# Shaping a minibinder for a lacewing odorant-binding protein

A tyrosine sits on a loop of odorant-binding protein 14 from Chrysopinae, between helices rich in nonpolar side chains. This is the site for our binder, which has three helices and 64 residues. Every structure and outcome here is computed, and none comes from measurement.

Target sequence: MKYFTIVILLISFGYFNPILGDDDMQDIPVPMCCGDATYTITKEYIEGARVCEKDLPAYDSEDKLSGLKLGACFGECLGNLEKVLDGKNLVKENYFAYIKRMITDKNYDVFSKTIESSYDGCMKQVTDEIKNYDTIKCDLTFLGMLLCTSNRVLTECPPDKAVKDDFCNRSLDASKSINSTLAAIMGN

Starting binder: MNRKKVIKRFMKKLSEEFPSNPIVFFIGIPFIIHLLQQPDDTSEEELEKAADKFIKNLKEILKQ

Predicted complex (target, then binder):
Amino acid sequence: MKYFTIVILLISFGYFNPILGDDDMQDIPVPMCCGDATYTITKEYIEGARVCEKDLPAYDSEDKLSGLKLGACFGECLGNLEKVLDGKNLVKENYFAYIKRMITDKNYDVFSKTIESSYDGCMKQVTDEIKNYDTIKCDLTFLGMLLCTSNRVLTECPPDKAVKDDFCNRSLDASKSINSTLAAIMGN
Amino acid sequence: MNRKKVIKRFMKKLSEEFPSNPIVFFIGIPFIIHLLQQPDDTSEEELEKAADKFIKNLKEILKQ
Repeated sequence: MKYFTIVILLISFGYFNPILGDDDMQDIPVPMCCGDATYTITKEYIEGARVCEKDLPAYDSEDKLSGLKLGACFGECLGNLEKVLDGKNLVKENYFAYIKRMITDKNYDVFSKTIESSYDGCMKQVTDEIKNYDTIKCDLTFLGMLLCTSNRVLTECPPDKAVKDDFCNRSLDASKSINSTLAAIMGN
Repeated sequence: MNRKKVIKRFMKKLSEEFPSNPIVFFIGIPFIIHLLQQPDDTSEEELEKAADKFIKNLKEILKQ
């Protein structure tokens, strides 16, 4: 009886973390195409995604907007977990701290002027765009701000730091063609 | 399970289609949760088709 209880507990530990125990997943770098900076999917990010699972709408592969609906609700949940959102308000200092964790301290030092100087303009643009989508059930502020800030980091990259390969040239072209952050995501 | 391989290929394809856009990963991560919730007997090929369709749909929306 005693040994069966210990074995059951060990098996239960194995079942609790089948994906989070997979270190191969947790450090998939995405280049920022400006200098040598990357976005990193951290273990903390994946753990936050697991916590937010219950707040996500059901995915429907026949609804072209279903992925964006998932992203909106994930953004609201994650924003509250990271204390970037406080009710309906974005907490500026916590937003910058979040970006710093996402791109690491080293890369943040490279882009901090652009990230910080874009905040007020991005907040105004996002706040104005959200008014057109007040029937959307999940808060769009954190998602919209991340889109706006990331676009400014790429489009305001100094020419001598811009990565000039086919991958990064496509990214820059796509970012220049985006006229409305939330309208492009919401797609009707 | 071979879901690890599908997820790695999905993230690679996603990063290749939407370079320098971190919001793609914020949308992509919730989709990974969907892949993980599929029945255990779902084939690697079925998961790969779902991932490819997700990327195709996202490309169409972001082009508009």

The tyrosine is target Y59, initially touched by binder F31, H34 and F54. Replacements always refer to the binder. Each mutant is made from, and compared with, the parent sequence, meaning the best design so far.

## Helix 2 and its flanks

Problem: What does S20→E + F25→N, in helix 2 and the loop before it, do?

Solution: Predicted affinity falls. Binder S20 grazes target L154 and S171, while binder F25 rests on target V30 and I41. The mutant cannot be placed reliably, so lost nonpolar packing is only a plausible cause.

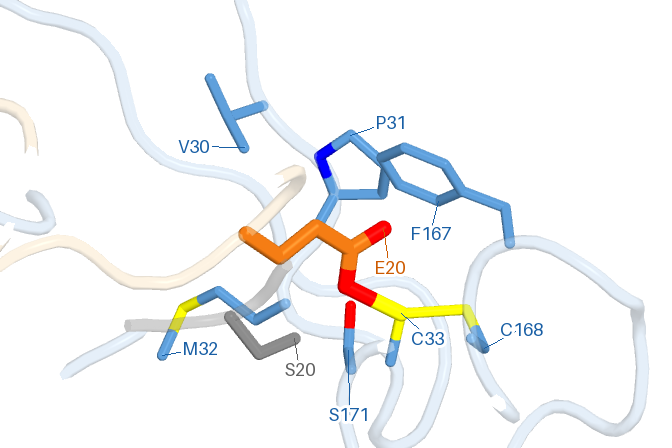
S20→E near target V30, F167 and S171, with the old side chain gray, the new one orange and target residues blue. Throughout, dashed lines are the polar contacts of just the one model drawn; only those that persist from model to model count as bonds in the text.

Problem: How does F26→T + L58→K, in helices 2 and 3, fare?

Solution: It underperforms in silico. Binder F26 nestles among target F74, L78 and L146, and binder L58 brushes target L68. Both replacements add polarity at greasy surfaces, but the mutant's position is too uncertain to confirm that explanation.

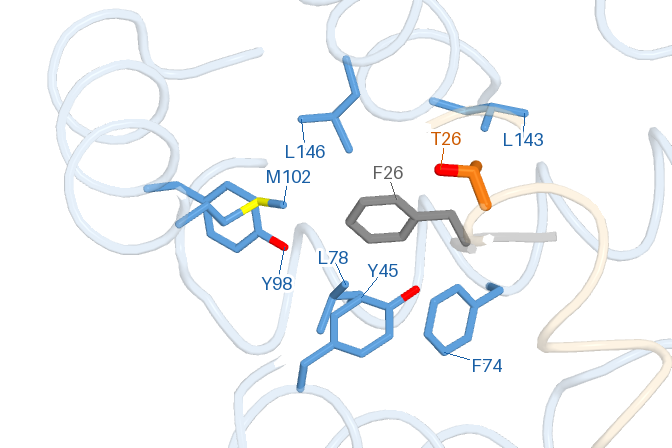
F26→T among target F74, L78 and L146.

Problem: What follows from K53→Y + N57→D in helix 3?

Solution: Predicted binding is weaker. Binder K53 touches target S61 and forms a salt bridge with target E62, while binder N57 meets target K64. Tyrosine cannot supply that charge pair, though no dependable model shows the new contacts.

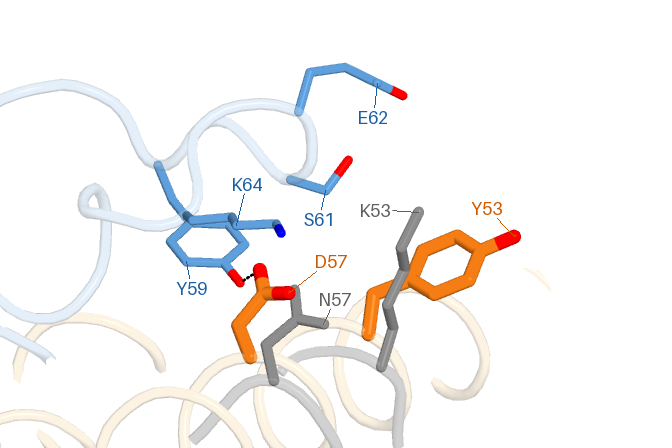
K53→Y + N57→D beside target S61, E62 and K64.

Problem: Does I27→M + Q37→R in helix 2 help or hurt?

Solution: The pair lowers predicted affinity. Binder I27 lies against target G67 and L68, and binder Q37 hydrogen-bonds to target E53. With the mutant's placement unresolved, neither longer side chain can be singled out.

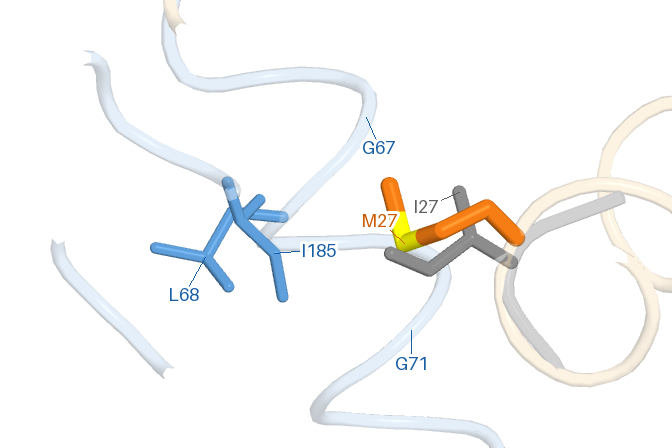
I27→M near target G67, L68 and G71.

Problem: What about I27→Q + N57→Y?

Solution: This mutant underperforms in silico. Glutamine brings an amide to the nonpolar patch at target L68, and tyrosine adds bulk near target K64. Either might interfere, but no trustworthy arrangement emerges.

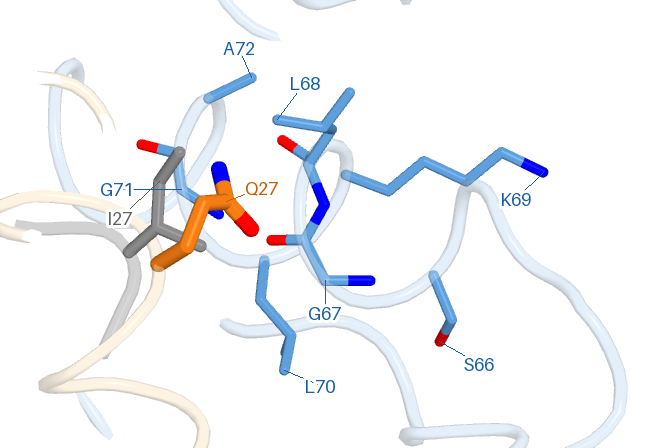
I27→Q, laid onto the parent sequence's pose, near target G67 and L68.

Problem: Where does P19→S + F26→N, in the loop and helix 2, lead?

Solution: Predicted affinity is about unchanged, and the starting design remains the parent sequence. Binder S19 keeps proline's contact with target F167 but loses S171. Binder N26 trades the ring's packing for a hydrogen bond to target Y45, perhaps partly compensating, although contacts with target D24, G67 and R170 also disappear.

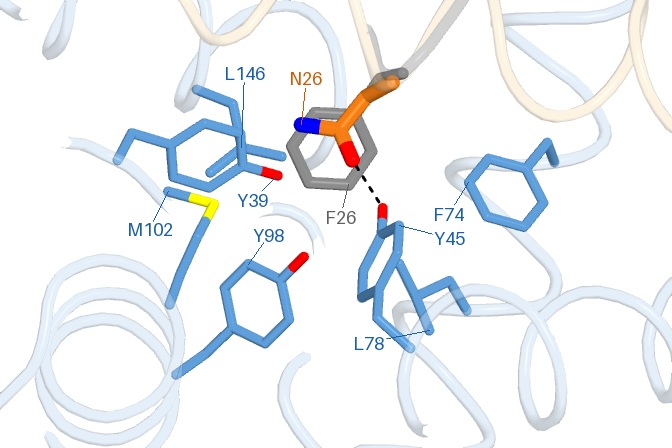
F26→N among target Y45, F74 and L146.

## The ends of helix 2 and their neighbours

Problem: What happens with N21→P + F54→M, in helices 2 and 3?

Solution: Predicted affinity rises sharply, and this becomes the parent sequence. Binder N21 only skims target Y39, whereas proline settles against it. Binder M54 retains target Y59 but releases G67. The binder shifts, gaining a backbone hydrogen bond from its F25 to target Y45 and packing on target L70, while losing contacts with target D24, I28 and A49. Proline may steady the first turn of helix 2, but the replacements share the credit.

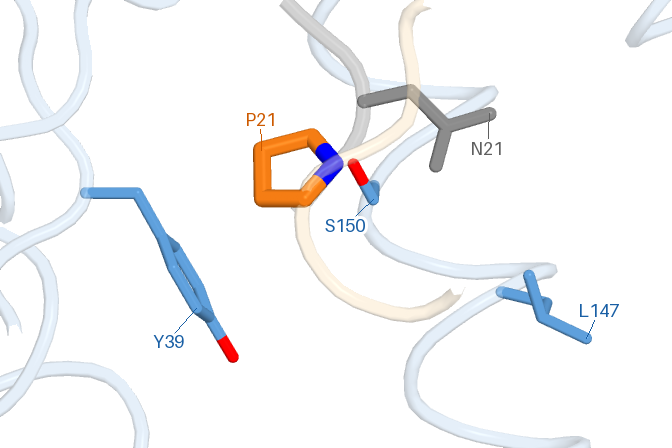
N21→P beside target Y39, L147 and S150.

Problem: How does P19→S + F31→G compare?

Solution: Predicted binding is much weaker. Binder position 19 swaps target A174 for F167, and glycine loses the ring's contacts with target Y59 and L70. The binder moves, giving up the hydrogen bond to target Y45 and the salt bridge to target E62. Glycine may both leave a gap and loosen helix 2.

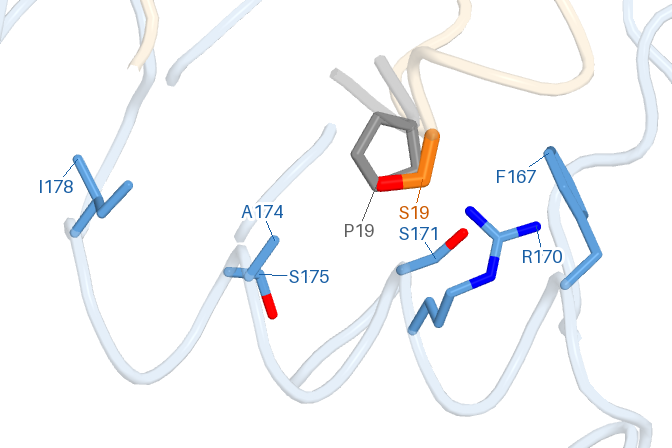
P19→S near target F167, S171 and A174.

Problem: What comes of S15→K + Q37→R, in helices 1 and 2?

Solution: The mutant outperforms in silico, and both replacements carry forward. Binder S15 hardly reaches target F167; lysine lies against it and hydrogen-bonds to the backbone of target D27 and P29. Arginine turns a hydrogen bond with target E53 into a salt bridge plus a backbone hydrogen bond, and the pose shifts. Its earlier loss alongside I27→M suggests that context matters.

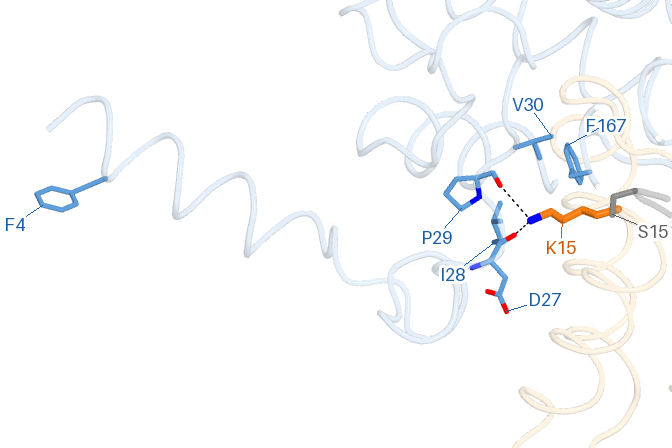
S15→K near target D27, P29 and F167.

Problem: What is the effect of M11→V + F26→E, in helices 1 and 2?

Solution: Predicted affinity drops. Binder V11 still touches target I28. Glutamate hydrogen-bonds to target Y98 and keeps L143 and L146, but loses target F74, G75, L78 and F142. Burying a charge probably costs more than that bond returns.

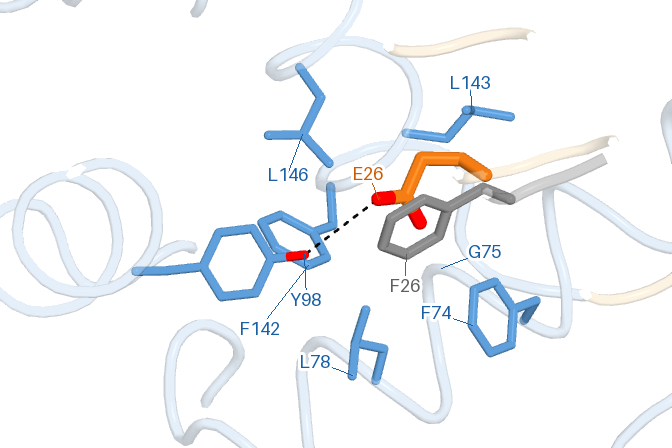
F26→E among target Y98, L143 and L146.

Problem: What if P21→N + R37→Q restores two starting residues?

Solution: Predicted binding weakens greatly. Binder P21 has been touching target V30, M32 and Y39, and binder R37 pairing with target E53. No reliable pose remains, and the result suggests that at least one of these residues matters.

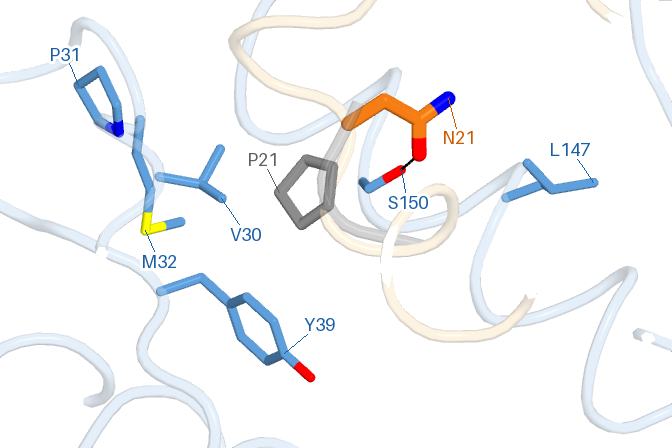
P21→N beside target V30, M32 and Y39.

## The tyrosine loop and the nonpolar pocket

Problem: How does I27→Q + E60→N, in helices 2 and 3, perform?

Solution: It underperforms by a wide margin in silico. Binder position 27 moves from target G67 to L68, adding a backbone hydrogen bond, while binder position 60 loses its salt bridge to target K64. Packing on target L70 and L147 also suffers. These losses seem to outweigh the new bond.

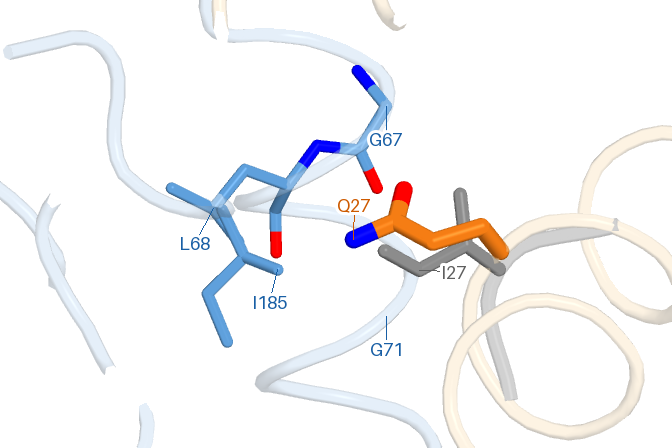
I27→Q near target G67, L68 and I185.

Problem: What does F26→D + H34→N, both in helix 2, bring?

Solution: Predicted affinity falls steeply. Binder N34 keeps histidine's contact with target Y59 and adds hydrogen bonds to that loop's backbone. Binder D26 abandons the pocket packing for a hydrogen bond to target Y45. Neutral asparagine makes a similar trade harmlessly in the starting design, so charge may be the difficulty.

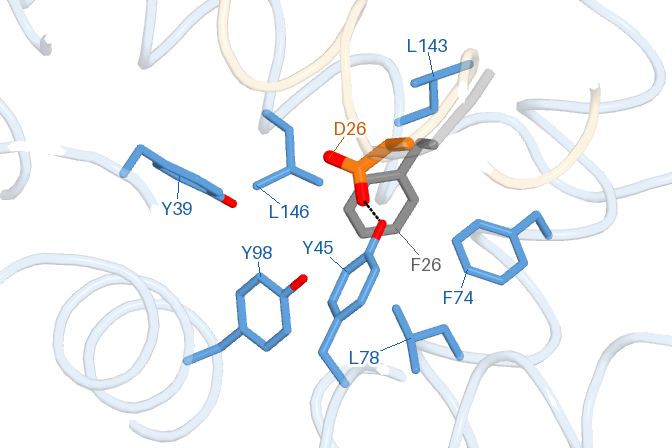
F26→D among target Y45, F74 and L146.

Problem: Which way does I27→V + N57→Q move the prediction?

Solution: Predicted binding is far weaker. Valine still meets target G67, and glutamine keeps target S61 and K64 while adding a hydrogen bond to target Y59. Contacts with target I19 and M25 vanish elsewhere, but the local contacts do not explain so large a fall.

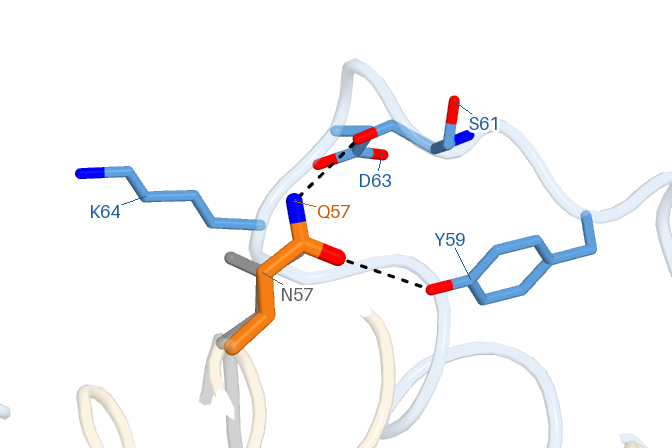
N57→Q beside target Y59, S61 and K64.

Problem: What results from F31→L + A50→L, in helices 2 and 3?

Solution: Predicted affinity rises, making this the parent sequence. Binder L31 keeps target Y59 but lets go of L70, and binder L50 reaches the tyrosine where alanine has no lasting contact. Binder N57 also gains a hydrogen bond to it, although binder F26 loses target F74. Enclosing the tyrosine more fully may explain the gain.

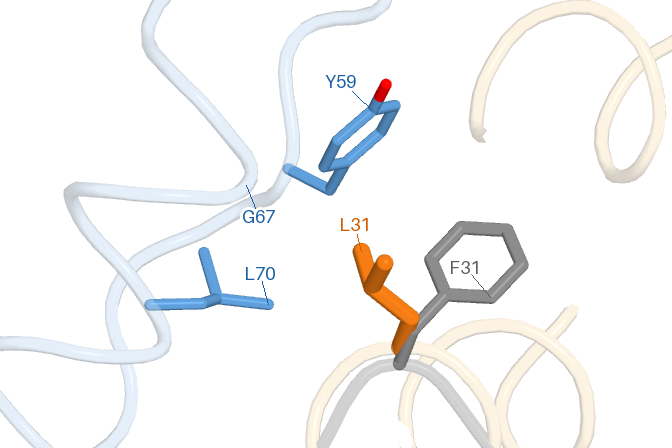
F31→L near target Y59, G67 and L70.

Problem: How does I23→V + V24→I, early in helix 2, turn out?

Solution: The swap underperforms in silico. The shortened binder residue 23 scarcely reaches target L147, while the enlarged residue 24 simply keeps target V30. Binder K15 also loses its hydrogen bond to target P29. The relocated methyl group apparently fails to repay these losses.

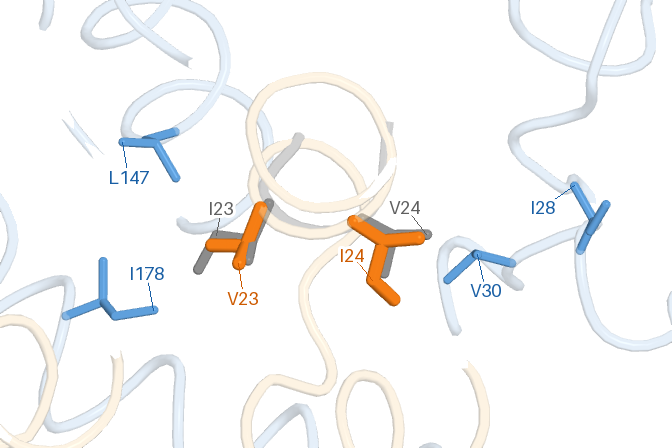
I23→V + V24→I near target V30 and L147.

## The whole interface

The best design carries S15→K + N21→P + F31→L + Q37→R + A50→L + F54→M. Its predicted binding is far stronger than the starting design's, and its interface is modelled with confidence.

Final binder: MNRKKVIKRFMKKLKEEFPSPPIVFFIGIPLIIHLLRQPDDTSEEELEKLADKMIKNLKEILKQ

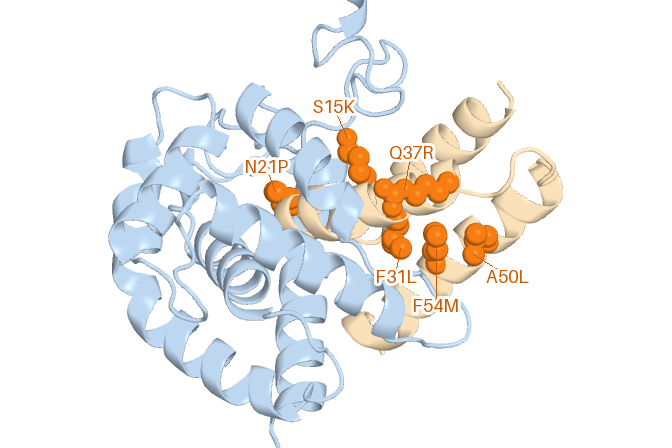
The final complex, with the target pale blue, the binder pale orange and side chains that differ from the start as orange spheres.

The predictions favor a largely nonpolar helix 2, with binder P21 against target Y39, I23 against target L147, F25 beside target Y45, I27 over target G67, and F26 in the pocket around target L78 and L146. Around target Y59, they favor binder L31, H34, L50 and M54, with N57 supplying a hydrogen bond. At the edges they favor long, charged side chains: binder K15 for the target backbone, R37 for target E53 and E60 for target K64.

They disfavor mutants with an acid at binder position 26, glycine at 31, a shorter side chain at 23, or methionine, glutamine or valine at 27. Because every replacement comes with a partner, these preferences for single positions remain inferences.